Mutational analysis of a nanobody designed against RelE

The starting design was a 116-residue nanobody modelled against the bacterial addiction module toxin RelE, which it met with all three complementarity-determining regions (CDRs) and part of its framework. All structures and binding effects described here were inferred by computation, not observed in experiments. Residues are numbered sequentially along each chain, not by an antibody scheme.

Target sequence: MTSVPLWELRISKVVEKSVRRAPRPDRERLLHALDDMRQNPFTGDVARLKGEPSTFRRRVGDWRVLFDVYVSHRIVEVVAIVRRTTTTHRHR

Starting nanobody: QVQLQESGGGLVQAGGSLRLSCAASGNTSSIFFMGWYRQAPGKEREFVAGIINGRPNYADSVKGRFTISRDNAKNTVYLQMNSLKPEDTAVYYCAAVDEVNLNLYWGQGTQVTVSS

Predicted starting complex, target first:
């Protein structure tokens, strides 16, 4: 039985570009995550962002997918996809 | 506003079964998502199964072995876990999202340990 999307996923050209520029293993995981969000936006490692209405964060390896959910319209809007770069040192 | 209480965790041998329950109380009328997540030591938290408007979704690692169901009258979600593997060992968390404020609520978790 083929899956029918329940949610319309909206992503901008900027977000698409971020996905294309990701290293191949990360890009594959990000694309899988985006496809999962079309079925159910809460299928991943999701957290509610503090102090922001309607904004969630989904962790995908070293990446964070920031998104909003519009329940009445069945829309998921991906606001940003960012990589957590670990800068562990402060230079004097 | 919403409290979630898990039950049904424990120790079981590989190949065995467990049934988890999560009861929601408080202002539950607007809850549109309920689901289960798990976290093993040293690993990222992962989605296990969830339900929106009666439609279940499963992580690939549990498809065919786990079944989620929801009793709307009791505001309770169940996770039937069959053919358990040591890799299923984790703390299992119930989660819910309300449609009014999009608050994400978490239970305190229940330990599931699958021994070989």
């Amino acid at each position: 039985m083929t899956s029918v999307p329940l949610w319309e996923l909206r992503i901008s050209k900027v977000v698409e570009k971020s996905v294309r520029r990701a290293p191949r293993p990360d890009r594959e995981r990000l694309l899988h995550a985006l496809d999962d969000m079309r079925q159910n936006p809460f299928t991943g490692d999701v957290a509610r962002l503090k102090g922001e209405p309607s904004t969630f964060r989904r962790r995908v390896g070293d990446w964070r997918v920031l998104f909003d959910v519009y329940v009445s319209h069945r829309i998921v809007e991906v606001v940003a996809i960012v990589r957590r770069t670990t800068t562990t040192h402060r230079h004097r | 506003q919403v409290q979630l209480q898990e039950s049904g965790g424990g120790l079981v041998q590989a190949g065995g079964s467990l049934r988890l329950s999560c009861a929601a109380s408080g202002n539950t009328s607007s809850i549109f998502f309920m689901g289960w997540y798990r976290q093993a030591p040293g690993k990222e938290r992962e989605f296990v199964a969830g339900i929106i408007n009666g439609r279940p979704n499963y992580a690939d690692s549990v498809k065919g072995r786990f079944t989620i169901s929801r009793d709307n009258a009791k505001n309770t979600v169940y996770l039937q876990m069959n053919s358990l593997k040591p890799e299923d060992t984790a703390v299992y968390y119930c989660a819910a999202v309300d449609e009014v404020n999009l608050n994400l609520y978490w239970g305190q978790g229940t330990q599931v340990t699958v021994s070989s």

Nanobody residues Phe32, Phe33, Phe47, Ile52 and Val97 gathered around Phe42 in a RelE loop, whose backbone formed a hydrogen bond with framework Tyr37. CDR2 reached toward the target's N-terminal segment, while CDR3 lay against RelE Ala47, Arg48, Phe56, Val69 and Val71. Framework Arg45 formed a salt bridge with RelE Asp45.

Trial 1 changed isoleucine 52 to methionine in CDR2 and gave a weaker predicted binder than the starting design. Methionine still lay against RelE Trp7, Asn40 and Phe42, but nanobody Phe47 and Asn57 lost their packing against target Phe42 and Asn40, respectively. The stiffer, branched isoleucine may have supported these neighbouring contacts better.

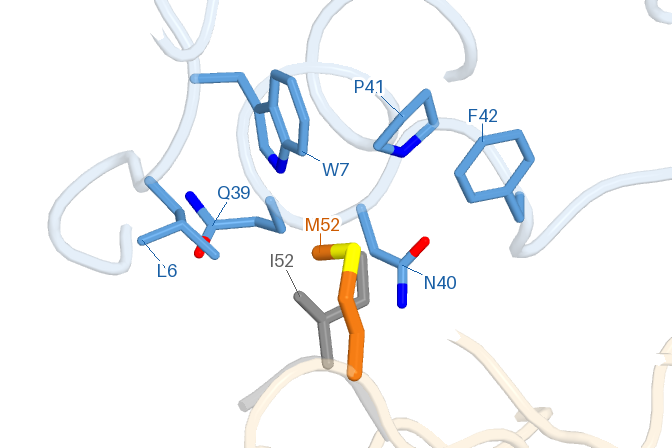
Isoleucine 52 to methionine near RelE Trp7, Asn40 and Phe42, with the old side chain gray, the new one orange and target residues blue. Only one of the repeated predictions is pictured each time, with dashes for its possible hydrogen bonds; the text goes by what most predictions agree on, which may be fewer bonds.

In trial 2, changing phenylalanine 32 to isoleucine in CDR1 was expected to make binding far weaker. Isoleucine reached RelE Phe42 and Val71 but no longer Trp7, suggesting that the ring was needed to span this hydrophobic patch. Framework Arg45 also lost its hydrogen bond to the target's Val46 backbone, and framework Phe47 parted from RelE Phe42.

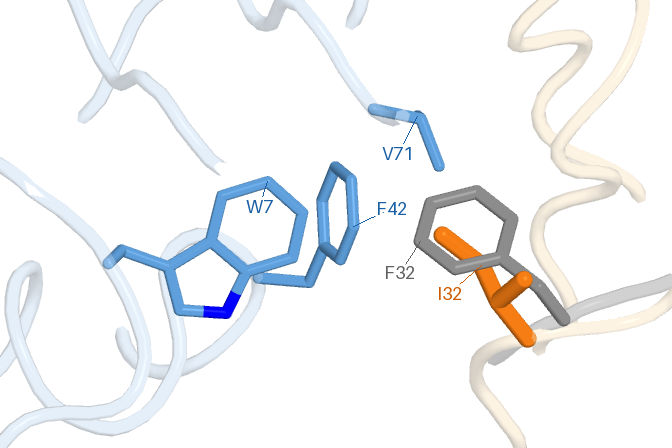
Phenylalanine 32 to isoleucine, with RelE Trp7, Phe42 and Val71.

Trial 3, asparagine 57 to histidine in CDR2, was predicted to leave the nanobody a poorer binder. Asparagine had both hydrogen-bonded to and packed against RelE Asn40, whereas histidine retained only the contact with RelE Thr43. The small amide probably matched this polar loop better than a ring did.

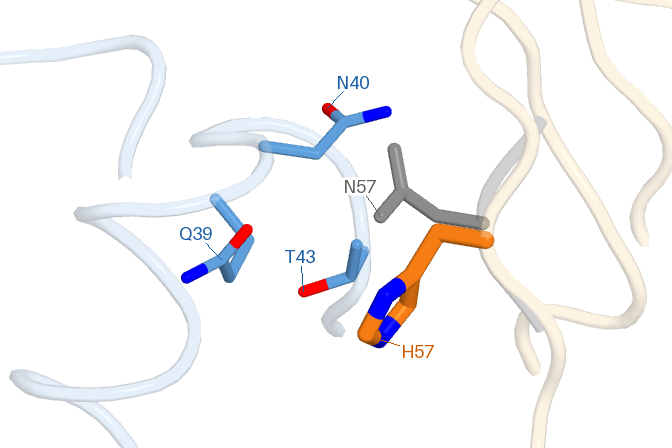
Asparagine 57 to histidine, with RelE Gln39, Asn40 and Thr43.

Trial 4 combined glutamate 99 to lysine with asparagine 101 to phenylalanine in CDR3, and the variant was computed to bind better. Lysine kept the contact with RelE Val71, and position 101 went from grazing RelE Arg48 to forming a backbone hydrogen bond with it. Either the charge reversal or a better-seated loop could have helped. Both mutations were carried forward in what became the current lead.

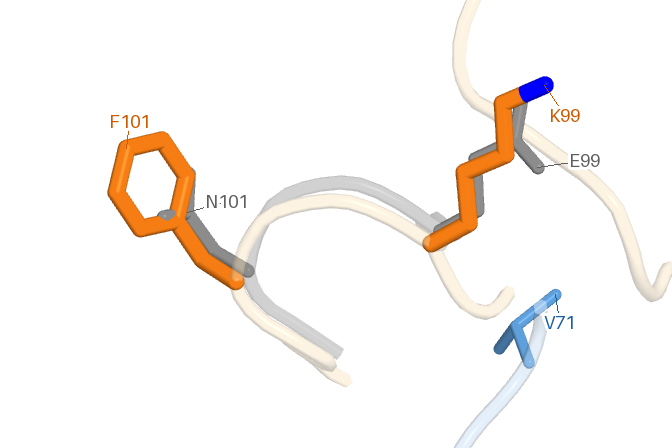
Glutamate 99 to lysine and asparagine 101 to phenylalanine, with RelE Val71.

Trial 5 changed phenylalanine 32 to tyrosine and produced a far weaker predicted binder than the current lead. The variant could not be placed reliably on the target, so its contacts were unknown. Phenylalanine had sat among RelE Trp7, Phe42 and Val71, where an added hydroxyl may have lacked room or a polar partner.

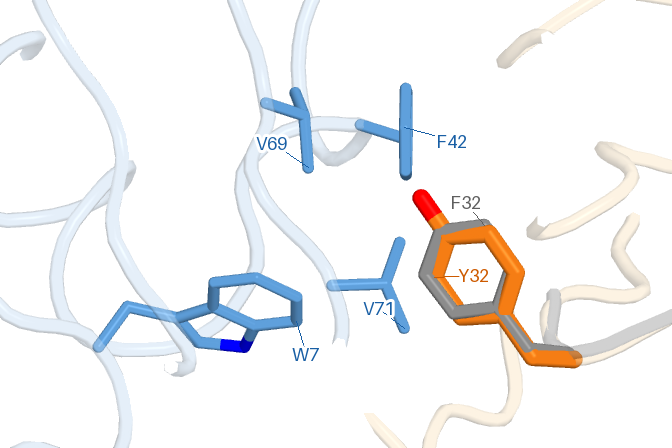
Phenylalanine 32 to tyrosine, laid onto the earlier design's pose beside RelE Trp7, Phe42 and Val71.

In trial 6, asparagine 53 to glycine in CDR2 together with leucine 102 to phenylalanine in CDR3 was expected to weaken binding. Glycine gave up a marginal contact with RelE Arg74. The new ring at 102 kept the backbone hydrogen bond to RelE Arg48 and the packing against its Phe56 and Val69, but exchanged target Ser54 for Thr55 and Val71. Extra bulk or a looser CDR2 could have been responsible.

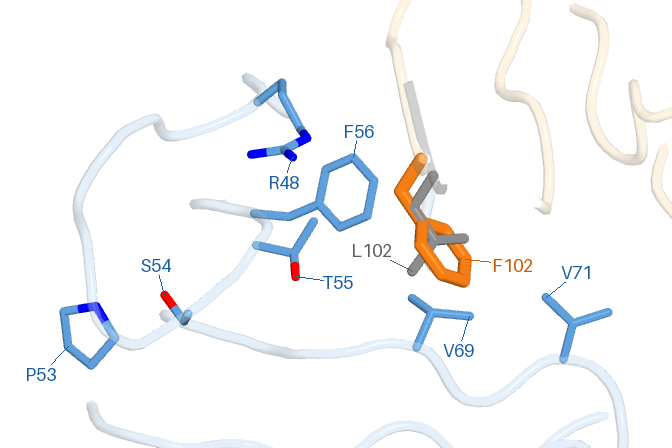
Leucine 102 to phenylalanine, with RelE Arg48, Ser54, Thr55, Phe56, Val69 and Val71.

Trial 7 paired arginine 55 to asparagine in CDR2 with phenylalanine 101 back to asparagine, and was predicted to leave binding about unchanged. Position 55 still rested on RelE Leu6, while position 101 lost its backbone hydrogen bond to RelE Arg48. Unless the effects cancelled, neither replaced side chain was essential, hinting that nanobody Lys99 had contributed to the earlier gain. The current lead was retained.

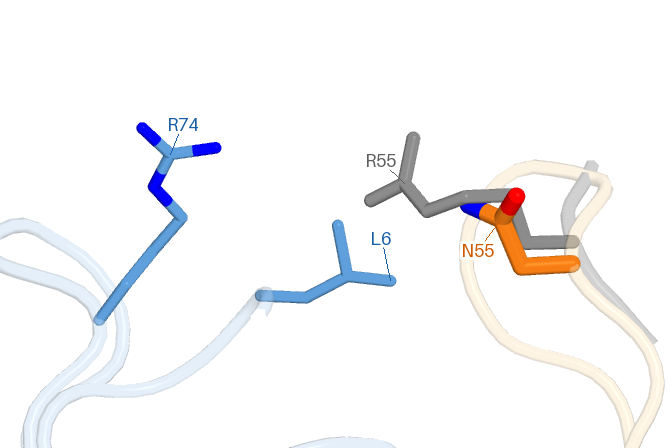
Arginine 55 to asparagine, with RelE Leu6 and Arg74.

With leucine 102 to glutamate in trial 8, the nanobody was computed to bind far worse. No dependable binding geometry emerged. Leucine had nestled against RelE Ser54 and the strand residues Phe56 and Val69, and burying a carboxylate on that largely nonpolar surface would probably carry a heavy desolvation cost.

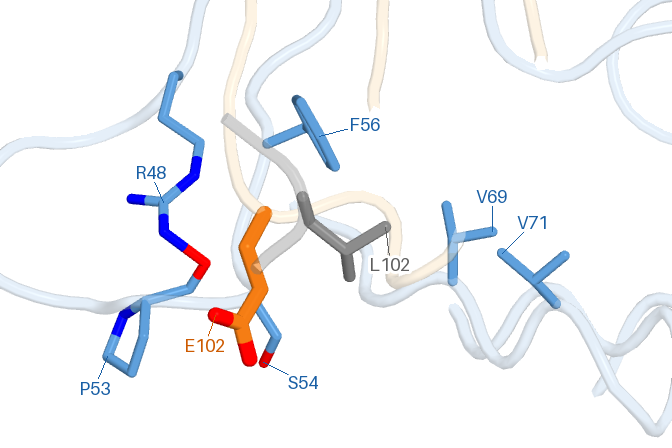
Leucine 102 to glutamate, laid onto the earlier design's pose beside RelE Ser54, Phe56 and Val69.

Trial 9 combined phenylalanine 32 to tyrosine with arginine 55 to aspartate, giving a far weaker predicted binder. The complex was too uncertain to show what became of the contacts with RelE Trp7, Phe42, Val71 and Leu6. The tyrosine alone had caused a similar loss, so little could be concluded about the aspartate.

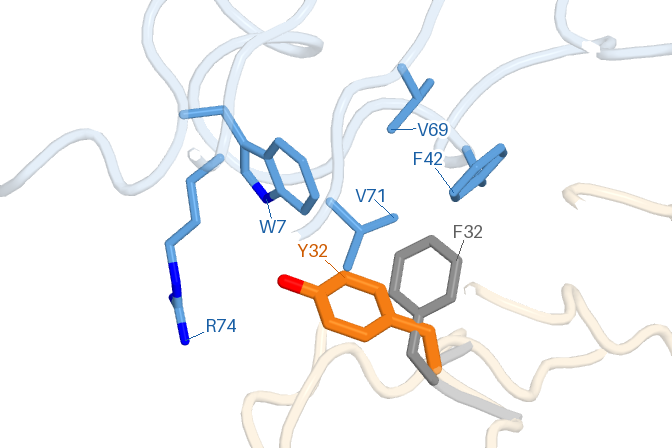
Phenylalanine 32 to tyrosine, laid onto the earlier design's pose near RelE Trp7, Phe42, Val71 and Arg74.

In trial 10, asparagine 53 to tyrosine was expected to strengthen binding. Where asparagine had only brushed RelE Arg74, tyrosine packed against it, and neighbouring nanobody Ile52 regained contact with RelE Phe42. An aromatic face is a good partner for an arginine side chain, which plausibly explained the gain. This variant became the current lead.

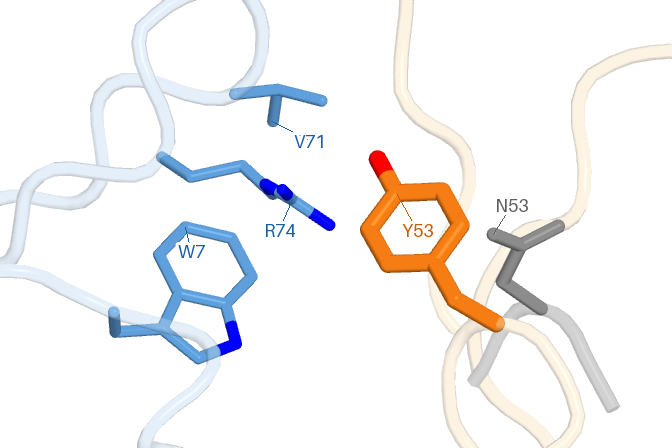
Asparagine 53 to tyrosine, with RelE Trp7, Val71 and Arg74.

Trial 11, tyrosine 53 to phenylalanine with leucine 102 to serine, was predicted to leave a far poorer binder. Phenylalanine kept the contact with RelE Arg74 and added its Trp7 and Val71. Serine preserved the backbone hydrogen bond to RelE Arg48 and the contact with its Phe56, but lost target Ser54 and Val69. Reduced hydrophobic packing at 102 was the likelier cause, although it was not isolated.

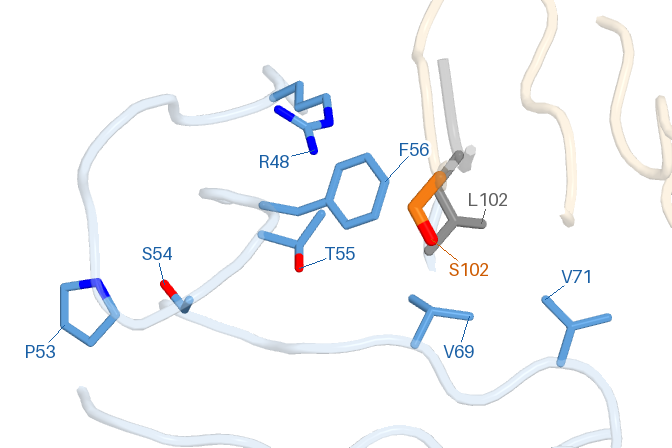
Leucine 102 to serine, with RelE Arg48, Ser54, Phe56 and Val69.

Trial 12 introduced phenylalanine 33 to tyrosine in CDR1 and proline 56 to threonine in CDR2, and the nanobody was computed to bind better. Tyrosine stayed on RelE Phe42 but gave up phenylalanine's contact with RelE Asn40, and neither residue at 56 consistently touched the target. The contacts did not explain the improvement. Both mutations entered the current lead.

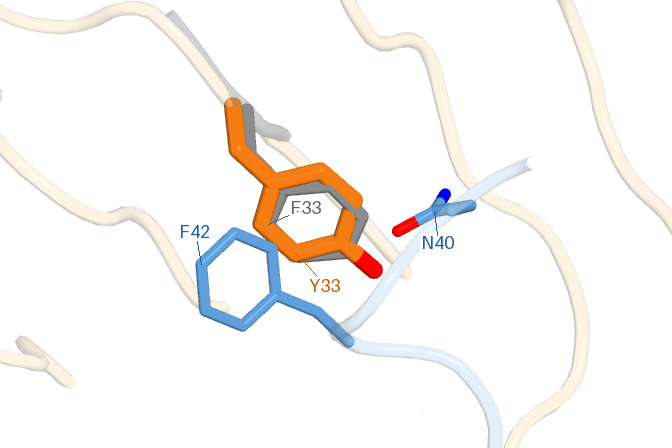
Phenylalanine 33 to tyrosine, with RelE Asn40 and Phe42.

Trial 13 changed tyrosine 53 to tryptophan and gave predicted binding comparable to that of the current lead. The larger ring added RelE Trp7 and Val71 to existing contacts with its Leu6 and Arg74, and nanobody Arg55 gained a hydrogen bond to RelE Gln39. The broader footprint brought no evident benefit, and tyrosine was kept.

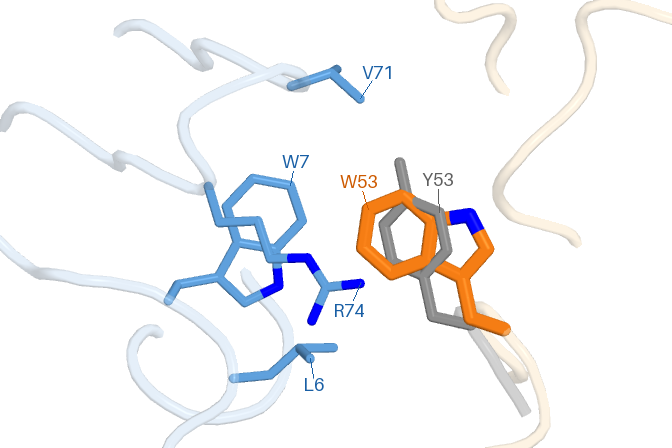
Tyrosine 53 to tryptophan, with RelE Leu6, Trp7, Val71 and Arg74.

In trial 14, tyrosine 33 to histidine with arginine 55 to tyrosine was expected to make binding far weaker. In the current lead, Tyr33 had covered RelE Phe42, while Arg55 had hydrogen-bonded to the target's Val4 backbone and rested on its Leu6. The variant had no trustworthy placement, so the loss could not be traced to either site.

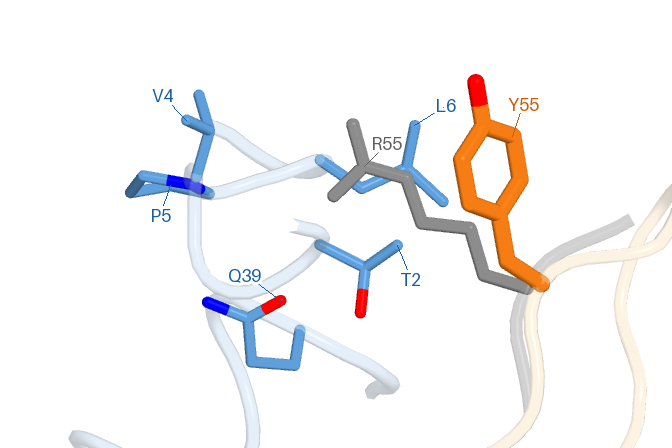
Arginine 55 to tyrosine, laid onto the earlier design's pose beside RelE Val4, Leu6 and Gln39.

Trial 15, tyrosine 33 to tryptophan with phenylalanine 101 to leucine, was predicted to leave a far poorer binder. Its position on RelE could not be established. Because position 101 had apparently tolerated asparagine, crowding by tryptophan beside RelE Phe42 seemed more likely than a disturbance at RelE Arg48, though this remained untested.

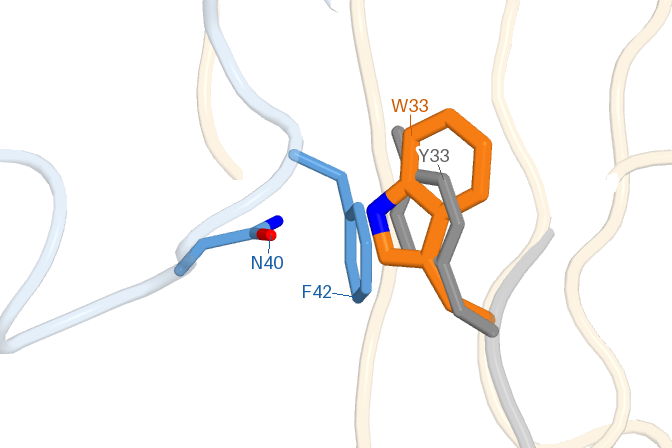
Tyrosine 33 to tryptophan, with RelE Asn40 and Phe42.

With tyrosine 33 to isoleucine in trial 16, the nanobody was computed to bind far worse. Isoleucine still touched RelE Phe42, but nanobody Phe32 and Ile52 no longer did, and framework Tyr37 lost its packing against RelE Val46. New hydrogen bonds elsewhere, to target Gln39 and Arg48, did not compensate. The tyrosine ring may have organized the surrounding hydrophobic cluster.

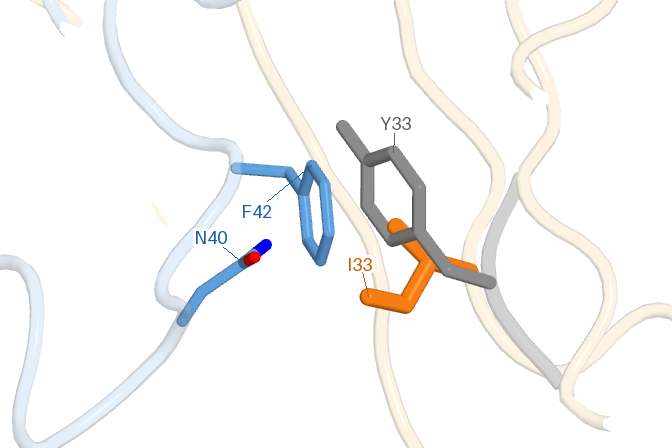
Tyrosine 33 to isoleucine, with RelE Asn40 and Phe42.

Trial 17 combined phenylalanine 32 to tryptophan with tyrosine 33 back to phenylalanine, and yielded a far weaker predicted binder. Tryptophan retained RelE Trp7, Phe42 and Val71 as partners, and phenylalanine met RelE Asn40 and Phe42. However, nanobody Ile52 lost RelE Trp7 and framework Tyr37 lost its packing against RelE Val46. The bulkier ring may have displaced its neighbours, although the reversion could also have contributed.

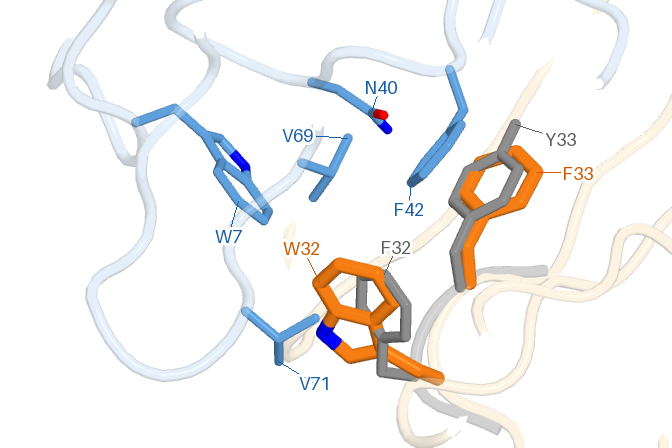
Phenylalanine 32 to tryptophan and tyrosine 33 to phenylalanine, with RelE Trp7, Asn40, Phe42 and Val71.

In trial 18, tyrosine 33 to histidine alone was expected to weaken binding. Histidine remained against RelE Phe42, but packing elsewhere against target Val46 and Asn40 disappeared, as did the backbone hydrogen bond from nanobody Phe101 to RelE Arg48. The smaller, more polar ring appeared to be a partial substitute for tyrosine, costing less than isoleucine had.

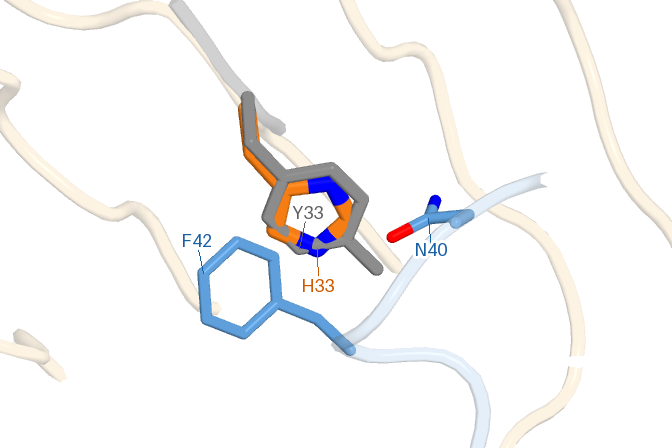
Tyrosine 33 to histidine, with RelE Asn40 and Phe42.

Trial 19, tyrosine 53 to arginine with arginine 55 to glutamate, was predicted to leave a poorer binder. The new arginine replaced packing against RelE Arg74 with a nearby positive charge. Glutamate still touched RelE Leu6 but lacked the hydrogen bond to the target's Val4 backbone, and contacts elsewhere with RelE Phe42, Arg48 and Ser54 were lost. Repulsion and the missing bond could both have mattered.

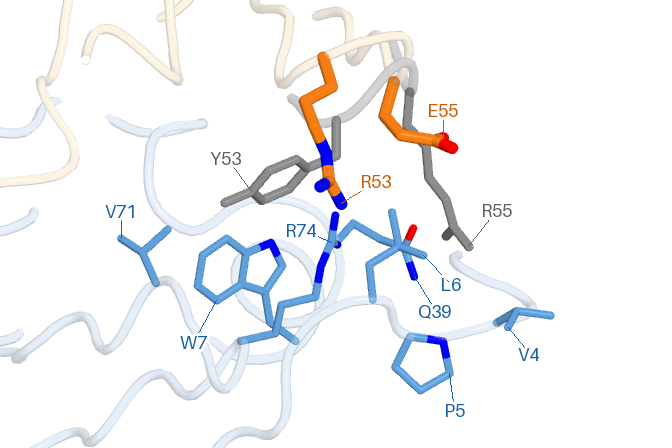
Tyrosine 53 to arginine and arginine 55 to glutamate, with RelE Val4, Leu6 and Arg74.

The best design overall was that of trial 12, which had a confidently modelled interface and was predicted to bind far better than the starting nanobody. It carried phenylalanine 33 to tyrosine, asparagine 53 to tyrosine, proline 56 to threonine, glutamate 99 to lysine and asparagine 101 to phenylalanine.

Final nanobody: QVQLQESGGGLVQAGGSLRLSCAASGNTSSIFYMGWYRQAPGKEREFVAGIIYGRTNYADSVKGRFTISRDNAKNTVYLQMNSLKPEDTAVYYCAAVDKVFLNLYWGQGTQVTVSS

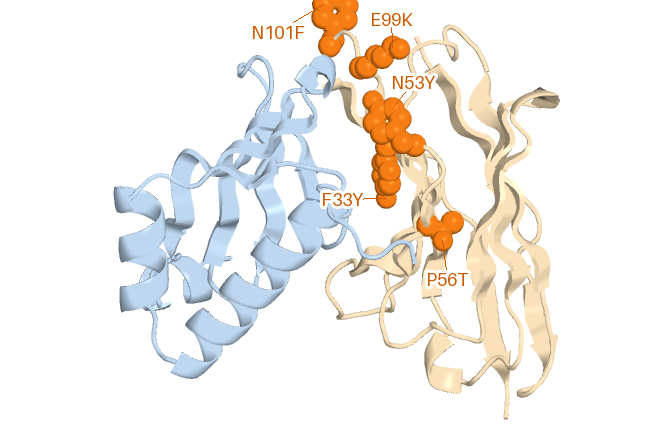
The final complex, with RelE pale blue, the nanobody pale orange and the side chains that differ from the start as orange spheres.

Taken together, the predictions favored a closely fitted hydrophobic cluster over RelE Trp7, Phe42 and Val71. On the nanobody this meant phenylalanine at 32, isoleucine at 52 and a six-membered aromatic ring at 33, where tyrosine did best, although it arrived together with Thr56. A second anchor was Leu102, a medium-sized nonpolar side chain against RelE Phe56 and Val69. Around these, the predictions favored tyrosine or tryptophan at 53 against RelE Arg74 and asparagine at 57 to hydrogen-bond with RelE Asn40. Nanobody Lys99 and Phe101 helped as a pair, and framework Tyr37 bonded to the target's Phe42 backbone in both the starting and final designs.

The predictions disfavored adding a hydroxyl to the ring at 32 or removing that ring, as well as isoleucine or histidine at 33, methionine at 52, histidine at 57 and a negative charge at 102. On the less direct evidence of paired mutations, they also disfavored tryptophan at 32 or 33, serine or phenylalanine at 102, and a positive charge at 53 facing RelE Arg74. Preserving the fit around RelE Phe42 appeared to matter more to predicted binding than adding contacts at the edge of the interface.